Biochemist: The target is the RQC P-site tRNA stabilizing factor from Bacillota, and the binder is an antibody Fv.

Target sequence: MRLDKFLKVSRVIKRRTVANEAADGGRVSINGKVVKPSYEVKVGDVVEIKFGDKISKFEIIQIPKVQGKDIGEYIKIL

Starting Fv: VH: DVKLQESGGGLVQPGGSLKLSCAASGFTFSSYDMSWVRQTPEKRLEWVAYIFSSGSSTYYPDTVKGRFTISRDNAKNTLYLQMNSLKEDTAMYYCARIDRLDLFSLGFDVWGAGTTVTVSS VL: DIQMTQSPSSLSASLGGKVTITCKASQDIINDVAWYQHKPGKGPRLLIHYASRLEPGIPSRFSGSGSGRDYSFSISNLEPEDIATYYCLQDYDDFTFGGGTKLEIK

Computed backbone of the complex, before any changes:
Amino acid sequence: MRLDKFLKVSRVIKRRTVANEAADGGRVSINGKVVKPSYEVKVGDVVEIKFGDKISKFEIIQIPKVQGKDIGEYIKIL
Amino acid sequence: DVKLQESGGGLVQPGGSLKLSCAASGFTFSSYDMSWVRQTPEKRLEWVAYIFSSGSSTYYPDTVKGRFTISRDNAKNTLYLQMNSLKEDTAMYYCARIDRLDLFSLGFDVWGAGTTVTVSS
Amino acid sequence: DIQMTQSPSSLSASLGGKVTITCKASQDIINDVAWYQHKPGKGPRLLIHYASRLEPGIPSRFSGSGSGRDYSFSISNLEPEDIATYYCLQDYDDFTFGGGTKLEIK
């Protein structure tokens, strides 16, 4: 699954176009490296997101087939 | 102190145009997404525009899409709203900073005091 | 569009009392609700996000609760500074405010 789609379906970023721009703008790192919106996410990836002066960090624990019902199904907050 | 100050409001005729400005201080303006929110005479709050920190992408509700343009100048710490083809747009217009309040929530965490736009013939 | 139906539109209460304001969403919004205070001549002030999370510096007499479509906001131990209009906001899809509640203290 593309990173921008994952961020949307996990509800970390609610709009896919916003998720795409966040990743393309260098706000998203995977395992310490800035990635493109098209990055293929995998279980165990550690994601960091910059927004303003804040950094949010989580681990991907499951990749959804469709938009999930509960965000606890897909990520572990770090 | 984080501060936002709007300006450029006034009286305009229907079909007219007006450009609002918002001066930002006390934070790294280029790191934050920004928005315009308006309060109607009926005291309803309505989101009207959203812009990315870089200025690369913009979003609008259908009520203003095609008539309003949000823009920013990160070198001047200034947000803008160009309003064209004005009609039922009389309101107090607020500049608002968007922040990620936690992993799952966005919010308008800093607001200006507003500038008034009156559309009347 | 997600609609937010806020009730009541106005209310009056005594100092030291408690008030509760409700917002009903047109769909499940999974706690994506914030509450704002608005006083004349000032911009709105964020009080609560994610249904129940108090913003830094907001007194604990402000509270929020709810789930699904149904959300509540309460102020206990009312003080004169609480005279304001209060709004809910959903941020699940775009941004939609409730109609507002004007609080007066008698």

What is the site like?

Structural biologist: It spans helices, strands and loops, mixing hydrophobic side chains with charged, mostly basic ones. Numbering runs sequentially along each chain. All structures and binding changes here are computed, and none is confirmed by measurement.

Biochemist: First come heavy-chain Ser57Arg and light-chain Ile29Val. The serine hydrogen-bonds to target Glu21, and the isoleucine grazes target Arg11. Beneficial, detrimental or neutral?

Structural biologist: Predicted detrimental. No reliable pose emerges. Arginine could pair with glutamate but may be too bulky here, though either substitution could be responsible.

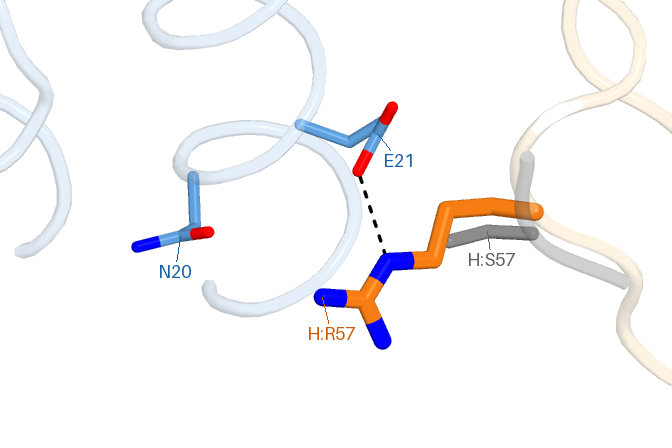
Heavy-chain Ser57Arg near target Asn20 and Glu21, with the old side chain gray, the new one orange and target residues blue. Dashes in these pictures mark polar contacts in a single prediction; the text counts only contacts that most of the models share.

Biochemist: Heavy-chain Ser31 lies against target Gly52, hydrogen-bonding backbone to backbone, while light-chain Asp93 brushes target Arg15. What do Ser31Asp and Asp93Gln do together?

Structural biologist: They are predicted to impair binding. The complex is too uncertain to show which charge change matters.

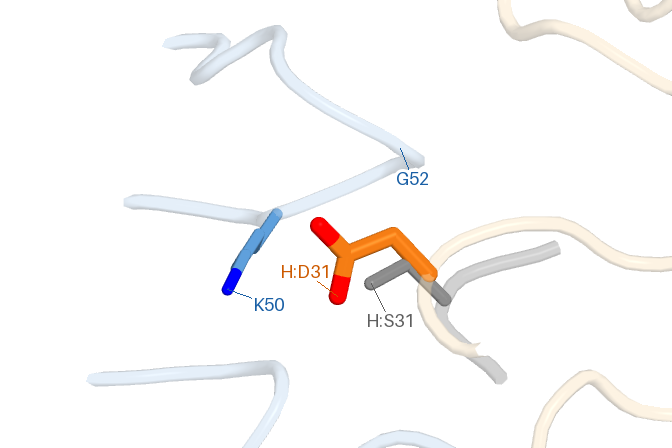
Heavy-chain Ser31Asp with target Lys50 and Gly52.

Biochemist: Heavy-chain Leu101 only skims target Lys54. Is Leu101Gly worth pursuing?

Structural biologist: No, predicted binding is worse, and the pose is unreliable. So faint a contact hardly explains that; glycine may loosen the CDR-H3 loop.

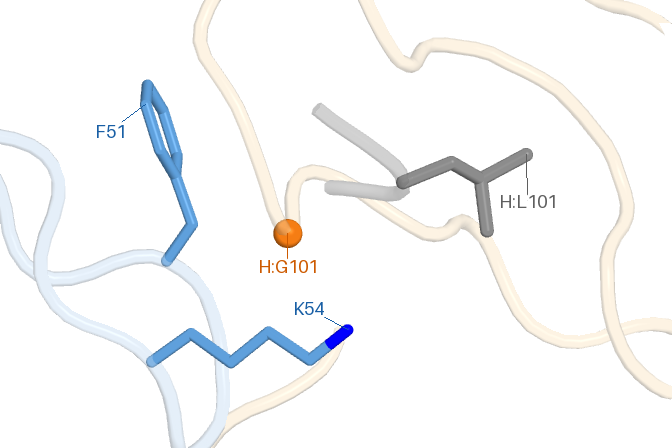
Heavy-chain Leu101Gly with target Phe51 and Lys54.

Biochemist: Heavy-chain Asp33 forms a salt bridge with target Arg27 and rests on target Phe51. Is Asp33Glu predicted to bind more strongly?

Structural biologist: Yes, far more strongly, making it the best design so far. Glu33 gives up those contacts and just grazes target Val18, but heavy-chain Tyr50 now packs against Val18, and heavy-chain Tyr59 against target Arg15. The longer side chain may let the neighbouring CDR-H2 region settle better.

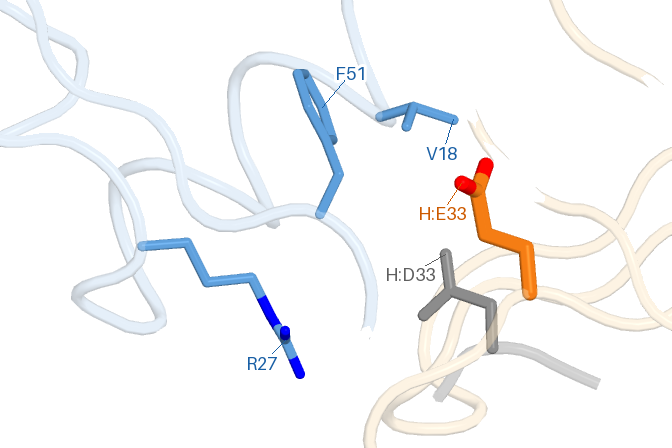
Heavy-chain Asp33Glu with target Val18, Arg27 and Phe51.

Biochemist: We keep Glu33, then. Heavy-chain Tyr32 covers target Gly52 and Asp53 and hydrogen-bonds to the latter. Verdict on Tyr32Pro?

Structural biologist: Strongly detrimental in the prediction, with no trustworthy pose. Proline lacks the ring and hydroxyl that probably hold this target loop, and it constrains the backbone.

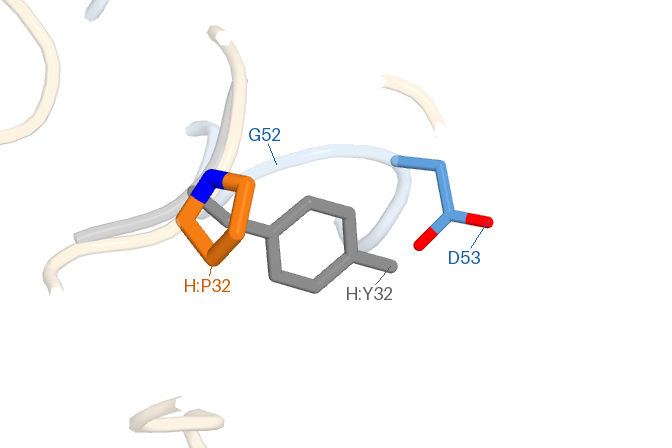
Heavy-chain Tyr32Pro with target Gly52 and Asp53.

Biochemist: Suppose that same tyrosine changes through Tyr32Thr, alongside heavy-chain Tyr50Ile, whose original ring sits on target Val18. An upgrade?

Structural biologist: No, a large predicted downgrade, with the placement unresolved. Threonine keeps a hydroxyl but probably lacks the reach. With two rings removed, neither takes the blame alone.

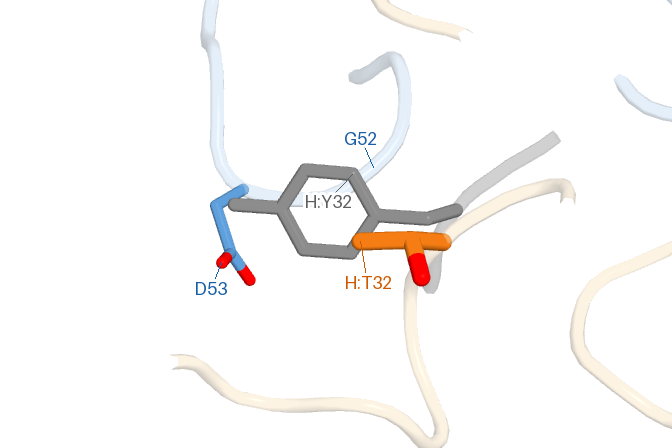
Heavy-chain Tyr32Thr with target Gly52 and Asp53.

Biochemist: Heavy-chain Ser57 now lightly touches target Thr17 and Glu21. Light-chain Tyr92 lies along target Arg11, adding a backbone hydrogen bond. How would you label Ser57Asp with Tyr92Asp?

Structural biologist: Highly detrimental, as computed, and no dependable complex forms. Asp57 may repel Glu21, or Asp92 may poorly replace the ring against Arg11.

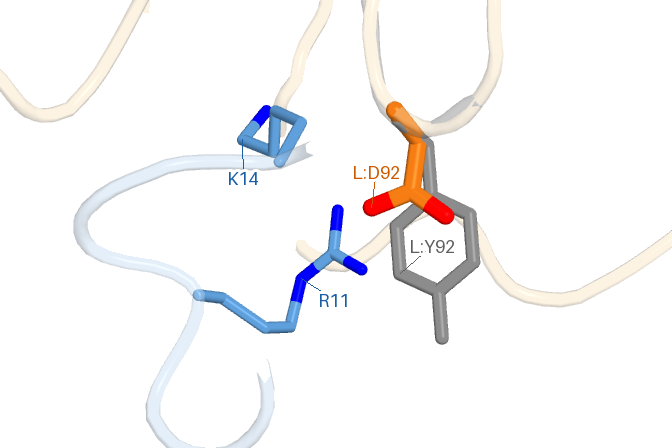
Light-chain Tyr92Asp, laid onto the earlier design's pose, with target Arg11 and Lys14.

Biochemist: Heavy-chain Asp99 makes a salt bridge to target Lys54, and heavy-chain Leu103 nestles against target Val12, Phe58, Ile75 and Ile77. What do Asp99Gln and Leu103Phe do?

Structural biologist: They enhance predicted binding, giving the new best design so far. Gln99 has no lasting target contact. Phe103 meets target Ile71 and Ile77, while heavy-chain Phe104 gains target Ser56 and Phe58. Adjacent rings may fill this hydrophobic patch better, but neither substitution is tested alone.

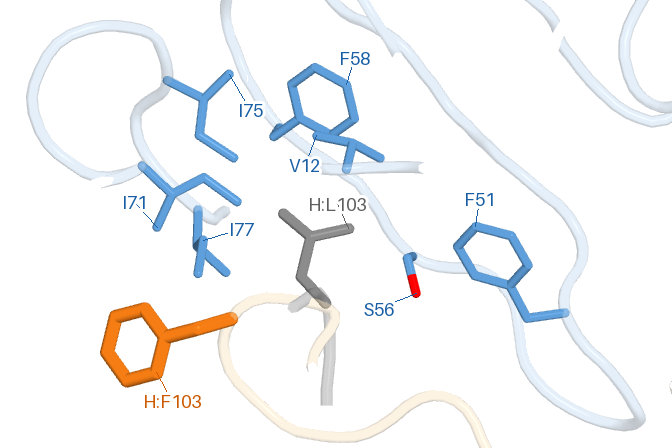
Heavy-chain Leu103Phe with target Val12, Phe51, Ser56, Phe58, Ile71, Ile75 and Ile77.

Biochemist: Both carry forward. Heavy-chain Glu33 brushes target Val18, and heavy-chain Ser56 hydrogen-bonds to target Glu21. Is Glu33Leu with Ser56Arg worth pursuing?

Structural biologist: No, it is expected to bind far worse, and its pose is doubtful. Leucine might disturb the fit around Glu33, or arginine might crowd the target helix.

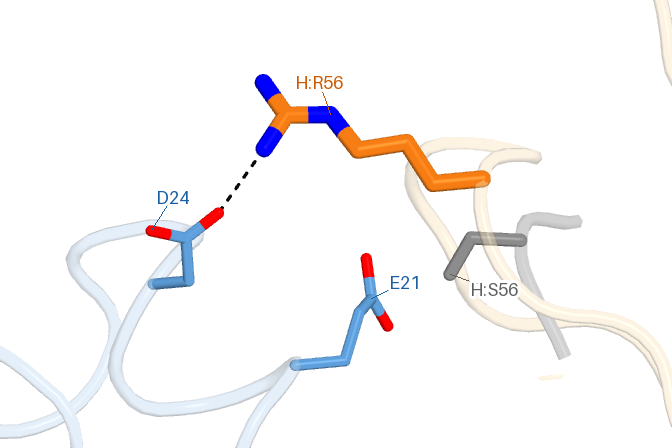
Heavy-chain Ser56Arg with target Glu21 and Asp24.

Biochemist: Next are heavy-chain Tyr32Leu and Tyr59Ile. Tyr32 still holds target Gly52 and Asp53; Tyr59 leans on target Arg15 and Val18 and hydrogen-bonds to target Thr17. Stronger predicted binding?

Structural biologist: No, it appears much weaker, without a credible pose. Both replacements stay hydrophobic but lose the flat ring and hydroxyl, which may matter at either position.

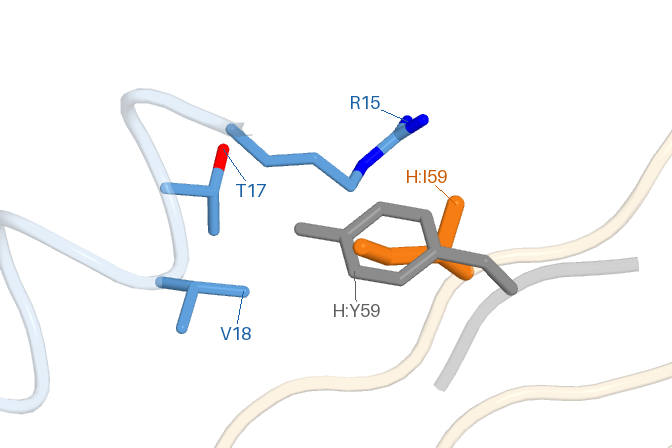
Heavy-chain Tyr59Ile with target Arg15, Thr17 and Val18.

Biochemist: Back to heavy-chain Ser56 and its hydrogen bond with target Glu21. Verdict on Ser56Gly?

Structural biologist: Predicted beneficial, so it becomes the best design so far. Gly56 binds Glu21 through its backbone. Heavy-chain Ser54 also bonds to Glu21, heavy-chain Ser57 to the target Thr17 backbone, and heavy-chain Phe52 reaches target Arg27. Light-chain Asp32 loses its salt bridge to target Arg11. Glycine probably lets CDR-H2 wrap the helix more closely.

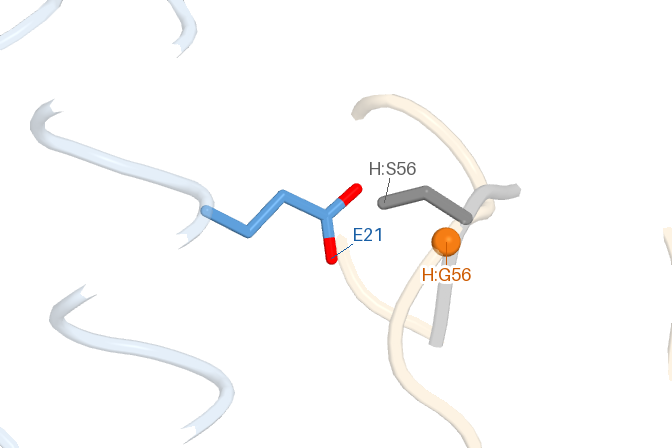
Heavy-chain Ser56Gly with target Glu21.

Biochemist: With Gly56 kept, heavy-chain Phe52 covers target Val18, Glu21, Ala22 and Arg27. Heavy-chain Arg100 hydrogen-bonds to the target Val12 backbone and lies on target Phe51. Would Phe52Gly with Arg100Phe be an upgrade?

Structural biologist: No, a steep predicted downgrade. Gly52 hardly reaches Glu21, and Phe100 keeps Phe51 but loses the hydrogen bond. Heavy-chain Ser53 releases Arg27, and heavy-chain Ser57 and Tyr59 leave Val18, suggesting a looser grip on the helix.

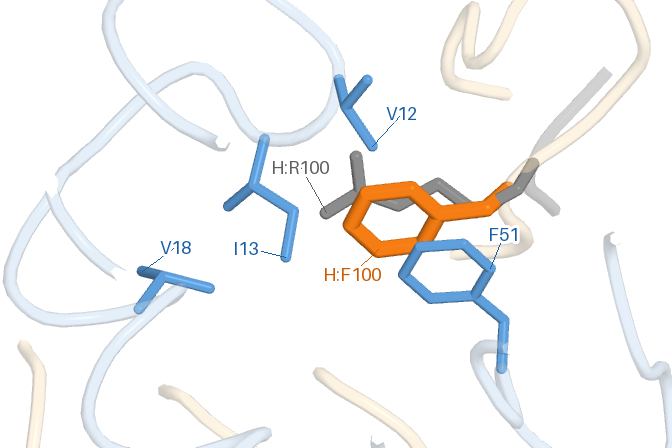
Heavy-chain Arg100Phe with target Val12, Ile13, Val18 and Phe51.

Biochemist: Now pair heavy-chain Arg100Phe with heavy-chain Glu33Asp. The arginine holds target Val12 and Phe51, and the glutamate skims target Val18 and Phe51. Which label?

Structural biologist: Severely detrimental, by prediction, with no convincing pose. Undoing the earlier gain at position 33 plausibly contributes, but this pair cannot apportion the loss.

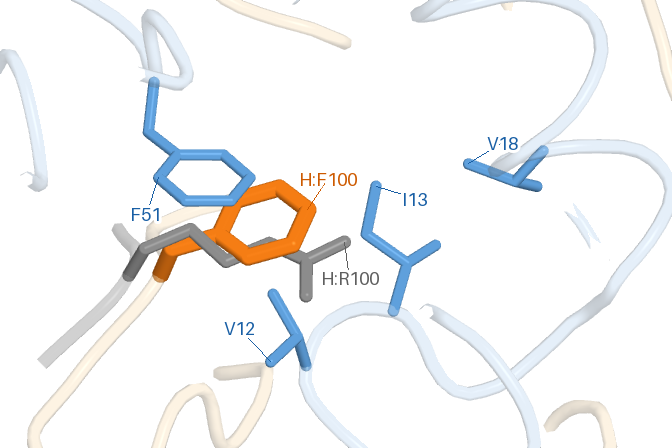
Heavy-chain Arg100Phe with target Val12, Ile13, Val18 and Phe51.

Biochemist: What does heavy-chain Arg100Phe do alone, at that same contact with target Val12 and Phe51?

Structural biologist: It impairs predicted binding, though less than either pairing. The ring still meets Phe51 but cannot donate the hydrogen bond to Val12, a likely cause. Heavy-chain Ser31 gains a backbone bond to target Arg27, while heavy-chain Ser57 loses target Thr17 and Val18.

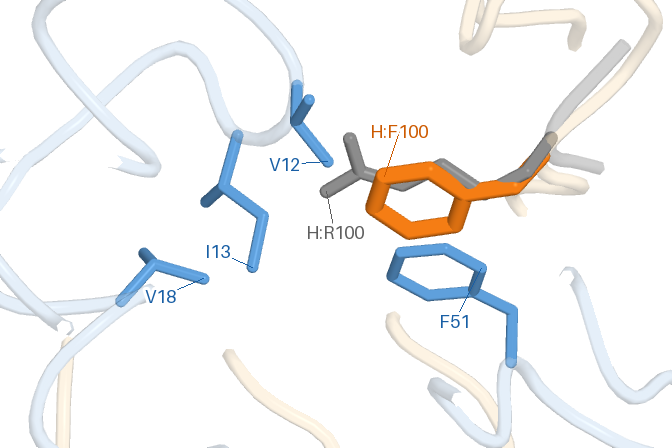
Heavy-chain Arg100Phe with target Val12, Ile13, Val18 and Phe51.

Biochemist: And heavy-chain Phe52Gly alone, replacing the ring over target Val18, Glu21, Ala22 and Arg27? Worth pursuing?

Structural biologist: No, modelled binding is worse. Gly52 only brushes Glu21, and a new backbone bond from heavy-chain Ser54 to Glu21 apparently cannot replace the lost packing. This and Arg100Phe each carry a cost, consistent with their larger combined loss.

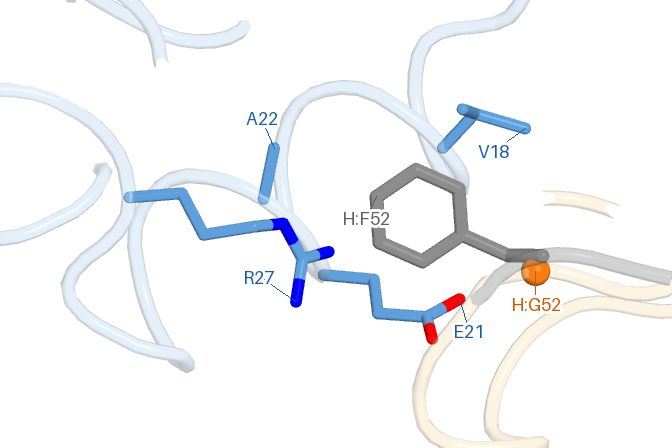
Heavy-chain Phe52Gly with target Val18, Glu21, Ala22 and Arg27.

Biochemist: Which design is best overall?

Structural biologist: The one with heavy-chain Asp33Glu, Ser56Gly, Asp99Gln and Leu103Phe and an unchanged light chain. It is predicted to bind far better than the start, with a confidently modelled interface.

Final Fv: VH: DVKLQESGGGLVQPGGSLKLSCAASGFTFSSYEMSWVRQTPEKRLEWVAYIFSSGGSTYYPDTVKGRFTISRDNAKNTLYLQMNSLKEDTAMYYCARIQRLDFFSLGFDVWGAGTTVTVSS VL: DIQMTQSPSSLSASLGGKVTITCKASQDIINDVAWYQHKPGKGPRLLIHYASRLEPGIPSRFSGSGSGRDYSFSISNLEPEDIATYYCLQDYDDFTFGGGTKLEIK

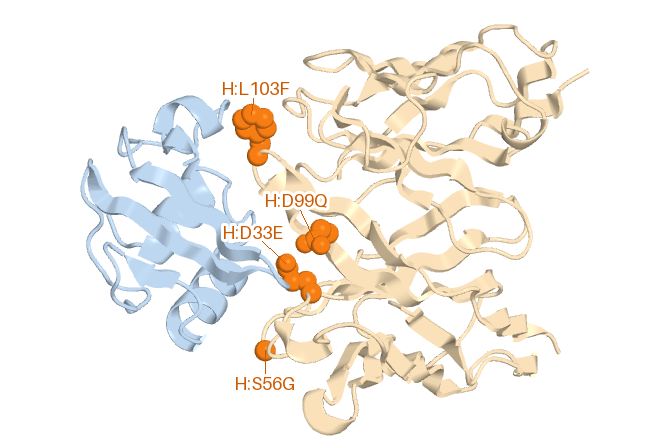
The whole final complex, with the target pale blue, the binder pale orange and side chains that differ from the start as orange spheres.

Biochemist: So what does this target want from a binder?

Structural biologist: The predictions favor aromatic packing edged with hydrogen bonds. In the heavy chain, Phe104 covers the hydrophobic patch around target Val12, Phe51, Phe58 and Ile75, with Phe103 on target Ile71. Tyr50, Phe52 and Tyr59 surround target Val18, and Tyr32 holds target Gly52 and Asp53. Small residues at 54, 56 and 57 cradle target Glu21, Arg100 bonds to the target backbone, and glutamate is favored over aspartate at 33.

In the light chain, Asp32 and Asp91 pair with target Lys14 and Asp94 with target Arg15, though none is varied, while Tyr92 rests on target Arg11.

The predictions argue against stripping the heavy-chain rings at 32 and 52, replacing Arg100 with phenylalanine, or putting glycine at 101. Charges at heavy-chain 56 and 57 also look unfavorable, though they appear only in pairs. Salt bridges need not all be preserved, since each improved variant gives one up.